# Side-chain substitutions in a minibinder for RidA

The target is the enamine deaminase RidA from Alphaproteobacteria.

Target sequence: MSSALIRLNPDTLPDTSDLGYSQISIAGPGRLAFVSGQVAIPADGGEVPASLEGQVAQVVENLGRALDALTATPQDIAQMRIYVRELDDAAMGIAMPPLTAFFQGARPSVTGIGVAALAAPDLRIEVEMVVHLPAENAT

Starting binder sequence: LRKISREELERAAREVARRVYEARGDGEEVLVVSTHLWVTWSGSQYLAVALRLKDTGHRMKAVVRLD

Computed backbone of the complex, before any changes:
Amino acid sequence: MSSALIRLNPDTLPDTSDLGYSQISIAGPGRLAFVSGQVAIPADGGEVPASLEGQVAQVVENLGRALDALTATPQDIAQMRIYVRELDDAAMGIAMPPLTAFFQGARPSVTGIGVAALAAPDLRIEVEMVVHLPAENAT
Amino acid sequence: LRKISREELERAAREVARRVYEARGDGEEVLVVSTHLWVTWSGSQYLAVALRLKDTGHRMKAVVRLD
């Protein structure tokens, strides 16, 4: 409780609760894990999916594996940045539902950004996140 | 579904107000206006606390997960 993330939404900022994210996240005592941007490269070395939808599914799987490595859950995500090549309304409609479902009711602070390119020409989406690991029980 | 006592709920709301007060750092008191507890379909419990800044009157909604 005392170290859990607080999702703060002042009335001086737009209400984004229906969009599944929070304007501000306040971390309590604990550690921060900075997860490198995940791209649609499978852990087993398989091919990058050709479609944005397939790439989003692979990225979500990779994010889940990163949380598992930290013994963390989506509730521990403080911030997520989403980078999409050629971001438009159609791309948003494809990318956001799987990411929102991945949150499982958590409401991290989120930024979505359109970019000209990612590290390789076939990559369509990259997602980085900051994960807060609470200090409850004085680990 | 875990039940939370009235005292636990009030203590949690005060702790949320305290953490917001500390994060802002300007010394303006943060008042609890109301609380709302809900449970998601997956069984997670959330506390929403309506806050008001004592001097400026600005309102904020703070949400925290309860265990």
């Amino acid at each position: 409780m005392s170290s859990a993330l607080i999702r703060l939404n002042p009335d001086t900022l737009p209400d984004t609760s229906d969009l599944g994210y929070s304007q501000i996240s306040i971390a309590g005592p604990g550690r921060l894990a900075f997860v490198s941007g995940q791209v649609a490269i499978p852990a087993d070395g398989g091919e990058v999916p050709a479609s944005l939808e397939g790439q989003v599914a692979q990225v979500v799987e990779n994010l889940g594996r990163a949380l598992d490595a930290l013994t963390a859950t989506p509730q521990d995500i403080a911030q997520m940045r989403i980078y999409v090549r050629e971001l438009d309304d159609a791309a948003m409609g494809i990318a956001m539902p799987p990411l929102t479902a991945f949150f499982q009711g958590a409401r991290p602070s989120v930024t979505g950004i359109g970019v000209a390119a990612l590290a390789a020409p076939d990559l369509r989406i990259e997602v980085e996140m900051v994960v807060h690991l609470p200090a409850e029980n004085a680990t | 579904l875990r039940k939370i006592s009235r005292e636990e709920l009030e203590r949690a709301a005060r702790e949320v107000a305290r953490r917001v007060y500390e994060a802002r750092g300007d010394g303006e008191e943060v008042l609890v206006v109301s609380t709302h507890l809900w449970v998601t379909w997956s069984g997670s419990q959330y506390l929403a606390v309506a806050l008001r800044l004592k001097d400026t009157g600005h309102r904020m909604k703070a949400v925290v997960r309860l265990d």

All structures and binding effects described here are computed predictions rather than measurements.

## Round 1: R19K

R19, in the binder's first helix, hydrogen-bonds to the backbone of target M1, S2, A4 and I26 and rests against S2, S3 and I6. Lysine in its place brings a large predicted loss relative to the starting design. The variant cannot be placed reliably on the target. Since the positive charge is retained, the likely missing feature is arginine's guanidinium group, which reaches farther and offers more hydrogen bonds.

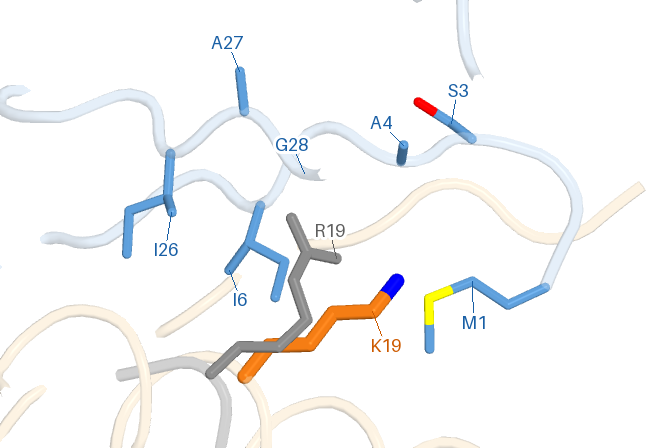
R19K near target M1, A4, I6 and I26, with the old side chain gray, the new one orange and target residues blue. These views use one predicted model apiece and draw its polar contacts as dashes; some don't hold up in repeat predictions, and the text doesn't count them.

## Round 2: A62T

A62, in the binder's third strand, only grazes target I6, R7 and L8. The threonine variant scores far below the starting design, which remains the current lead. No dependable binding geometry emerges. The flanking binder residues pair with the target backbone, so a branched side chain here may push the strands apart.

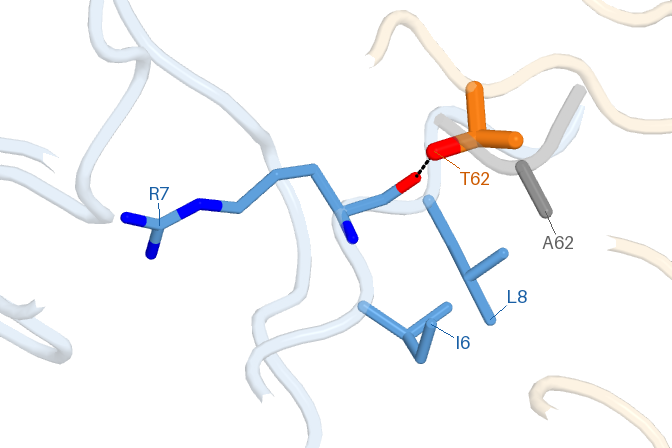
A62T beside target I6, R7 and L8.

## Round 3: W41P

Binder W41 lies in a loop and makes no lasting contact with the target. Proline gives a predicted gain and is carried forward. It makes no lasting contact either, and the hydrogen bond from binder Y46 to target Q75 disappears. The contacts do not explain the gain, although proline may restrict the loop to a useful shape.

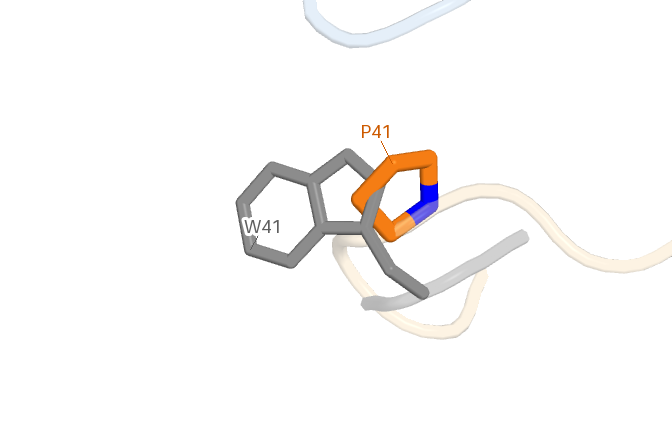
W41P, with no target residue near enough to be drawn.

## Round 4: V16A

V16, in the binder's first helix, sits against target I6. With alanine there, the design falls far below the current lead. The shorter side chain hardly reaches I6, suggesting that this small hydrophobic contact helps seat the helix.

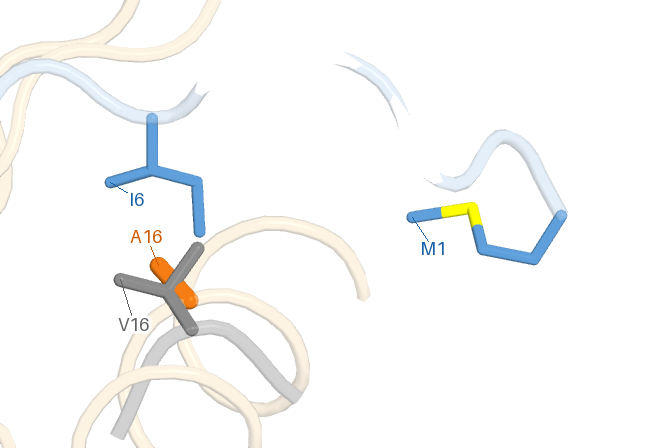
V16A with target M1 and I6.

## Round 5: V63E

V63, in the binder's third strand, shares a backbone hydrogen bond with target R7. Glutamate scores above the current lead and is kept. The backbone bond persists, E63 forms a salt bridge with target R107, and binder T40 now meets target G105. An acidic side chain plausibly suits a site bordered by two arginines.

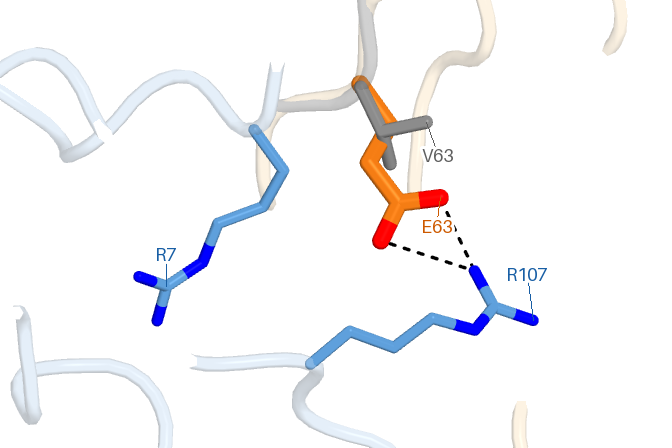
V63E with target R7 and R107.

## Round 6: L9I+L66I

Binder L9, in the first helix, has no persistent target contact, while loop residue L66 touches target M1. The pair yields a predicted gain and becomes the current lead. Neither isoleucine holds a target contact, so the interface offers no clear explanation, and neither substitution can be credited alone.

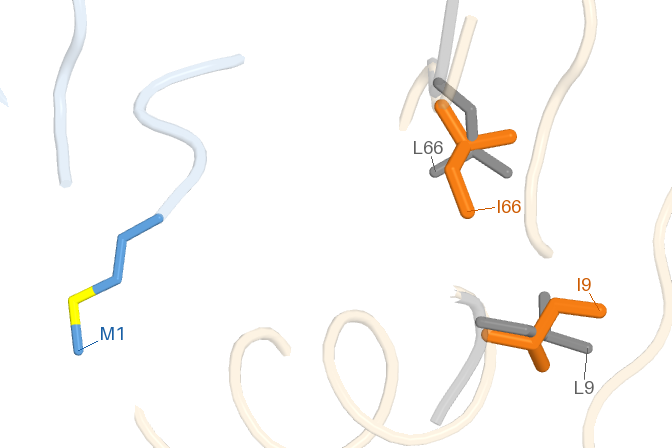
L66I and L9I, with target M1.

## Round 7: R19Y

In the current lead, binder R19 hydrogen-bonds to the backbone of target S2 and A4 and lies against S3 and I6. A large predicted loss follows its replacement by tyrosine. Y19 keeps the bond to S2 and touches target I6, G28 and P29, but loses the bond to A4. Aromatic packing appears to be a poor exchange for arginine's charge and multiple donors.

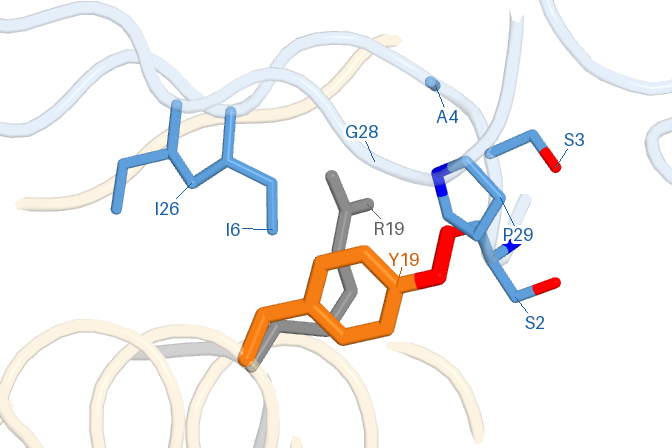
R19Y among target S2, A4, I6, G28 and P29.

## Round 8: Y46V

Y46, in the binder's second strand, leans on target Q75. The valine variant scores above the current lead and replaces it. V46 only brushes Q75, while binder S42 gains contact with target Q104. Removing the bulky ring may let the nearby loop settle closer to the target.

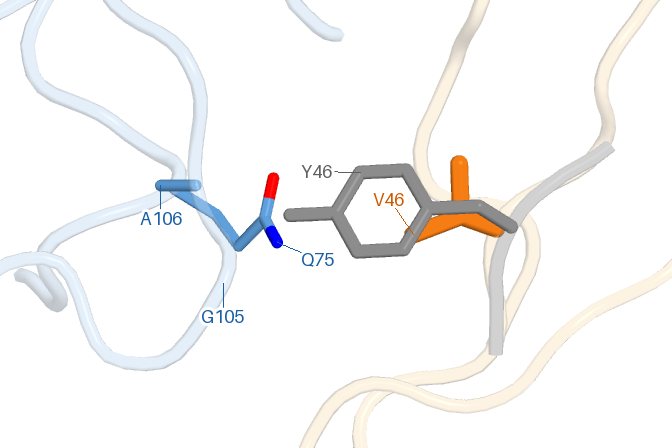
Y46V near target Q75, G105 and A106.

## Round 9: W38H+T40V+H58R

In the binder's first strand, W38 touches target R107 and T40 touches G105; in its third strand, H58 touches target T12. Together the substitutions produce a predicted gain, and all three are retained.

H38 has no steady contact, V40 stays against G105, and R58 forms a salt bridge with target D11. Binder P41 now meets target Q104, S42 adds a backbone hydrogen bond to that residue, and binder R59 rests against D11. The charge pair and the closer loop are both plausible contributors, but their effects cannot be separated.

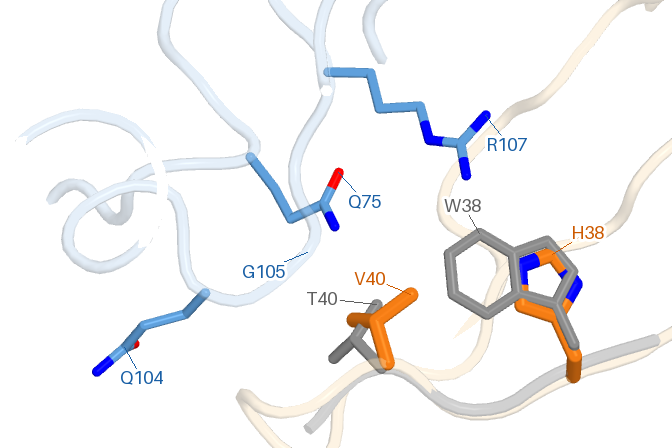
T40V and W38H with target Q75, Q104, G105 and R107.

## Round 10: P41E

Binder P41 now lies against target Q104. Glutamate scores about level with the current lead, so proline stays. E41 preserves the Q104 contact, which suggests that the loop can fit without proline's ring.

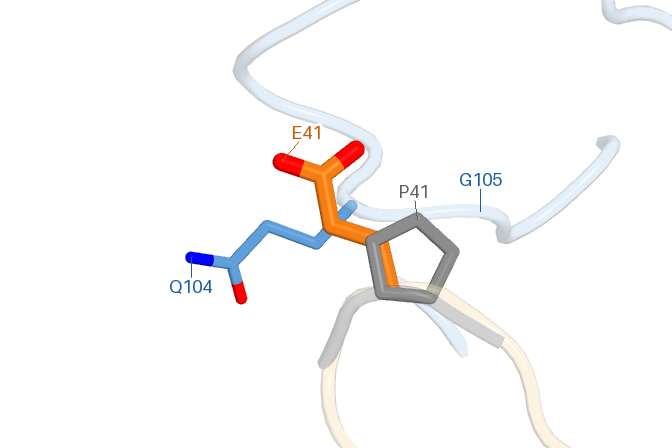
P41E beside target Q104 and G105.

## Round 11: R59D

R59, in the binder's third strand, touches target D11 and hydrogen-bonds to it through the backbone. Reversing the charge leaves the prediction essentially unchanged, and arginine is retained. D59 keeps the hydrogen bonds despite bringing a negative charge close to D11. This position probably contributes mainly through its backbone.

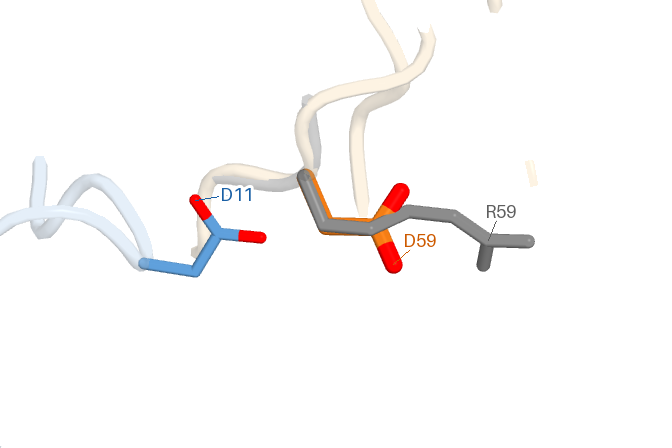
R59D next to target D11.

## Round 12: R19T+V46H+R59K

Binder R19 contacts target S3 and I6 and bonds to the A4 backbone; V46 skims target Q75, and R59 pairs with target D11. The combination scores below the current lead.

T19 retains only the I6 contact, H46 hydrogen-bonds to Q75, and K59 preserves the D11 interactions. Elsewhere, binder A23 and E63 lose their packing against target I26 and R7, respectively, and binder R65 loses a hydrogen bond to target T73. The earlier rounds make the removal of R19 a likely cause, though it is not isolated here.

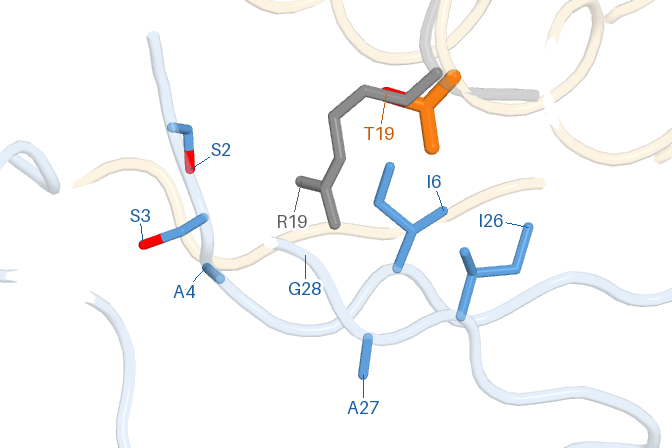
R19T near target S3, A4, I6 and I26.

## Round 13: V40H+S42H

Binder V40 rests on target G105, while S42 touches target Q104 and shares a backbone hydrogen bond with it. The two histidines bring a predicted loss. Both still touch their partners, but the backbone bond is gone. One or both larger side chains may displace the loop.

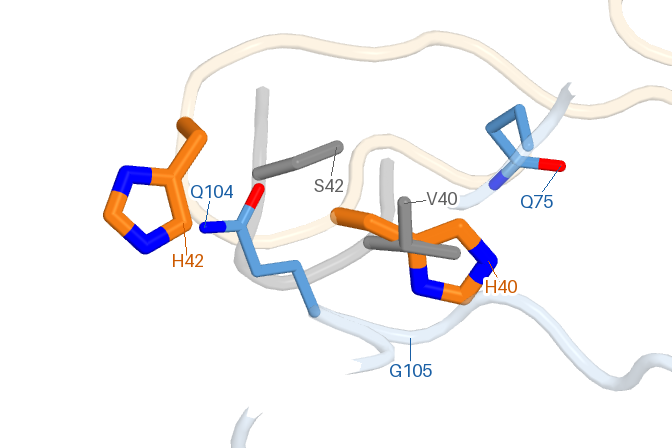
V40H and S42H with target Q75, Q104 and G105.

## Round 14: P41W+R59I+E63V

Binder P41 contacts target Q104, while R59 and E63 touch and pair with target D11 and R7, respectively. This variant scores far below the current lead. Its placement is too uncertain for contacts to be assigned. Two substitutions reverse earlier gains, which may account for the loss, although R59I could also contribute.

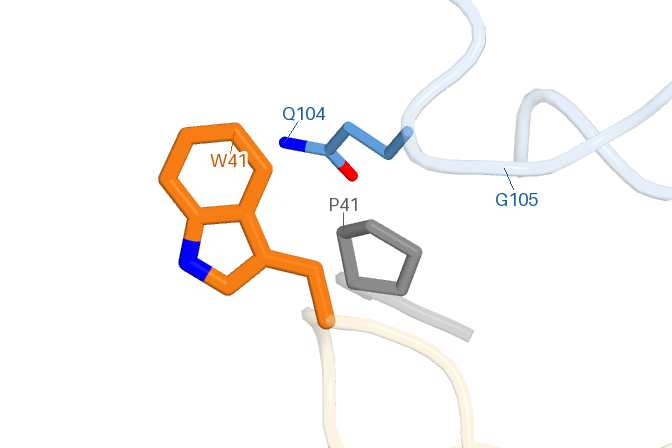
P41W near target Q104 and G105, with the variant overlaid on the earlier design's pose.

## Round 15: I66V

I66, in the binder's terminal loop, has no sustained target contact. Shortening it to valine makes no appreciable predicted difference, and the current lead stands. V66 also lacks a steady partner, consistent with a peripheral position.

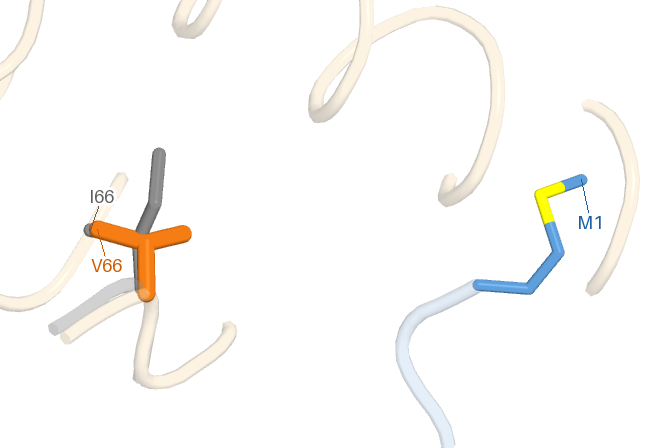
I66V with target M1.

## Round 16: P41I

Isoleucine replaces binder P41, the loop residue resting against target Q104. The result is a large predicted loss, with no trustworthy bound arrangement. Because glutamate is tolerated, losing proline's rigidity is not a sufficient explanation. The loop may instead accommodate bulky hydrophobic side chains poorly, which also fits the results with tryptophan.

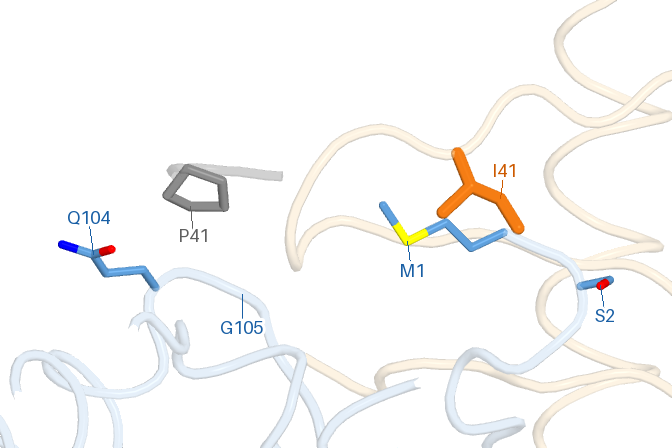
P41I near target M1, S2, Q104 and G105, with the variant superimposed on the earlier design's pose.

## Round 17: V16T

Binder V16 provides a helix contact with target I6. Threonine scores on a par with the current lead and is not adopted. T16 maintains that contact, while binder R19 and V20 gain contacts with target S2 and I6, respectively. Set beside the alanine result, this suggests that a branched side chain of valine's size matters more than strict hydrophobicity.

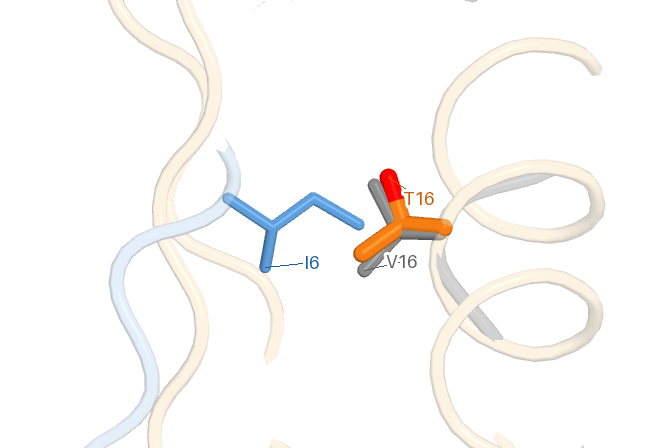
V16T beside target I6.

## The final design

The best design in the series is the lead from round 9, carrying L9I+W38H+T40V+W41P+Y46V+H58R+V63E+L66I. It scores far above the starting design, and its interface is predicted with confidence.

Final binder sequence: LRKISREEIERAAREVARRVYEARGDGEEVLVVSTHLHVVPSGSQVLAVALRLKDTGRRMKAEVRID

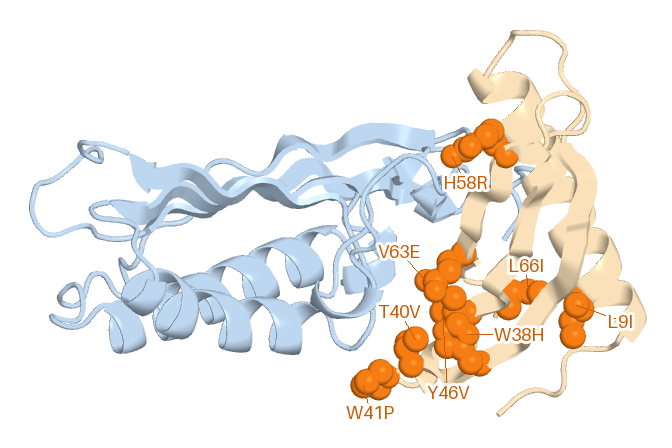
The final complex, with the target pale blue, the binder pale orange and side chains that differ from the start as orange spheres.

## What the predictions favor

The predictions favor a binder that holds the target's N-terminal segment with a strand and a helix. Binder residues 59, 61 and 63 pair with the backbone of target D11, N9 and R7, while binder V16, V20, M60 and V64 cover target I6, L8 and P10. Arginine is preferred at binder position 19, a valine-sized side chain at 16, and alanine over threonine at 62. Position 59 tolerates either charge.

Glutamate is favored over valine at binder position 63, although its salt bridge to target R107 is absent from the final model. Binder R58 and R65 complement target D11 and D76, though neither is tested alone.

Near target Q75, Q104 and G105, the favored binder has compact residues at 40, 42 and 46, with proline or glutamate at 41. The predictions argue most strongly against replacing R19, shrinking V16, enlarging A62 or placing a bulky hydrophobic residue at 41.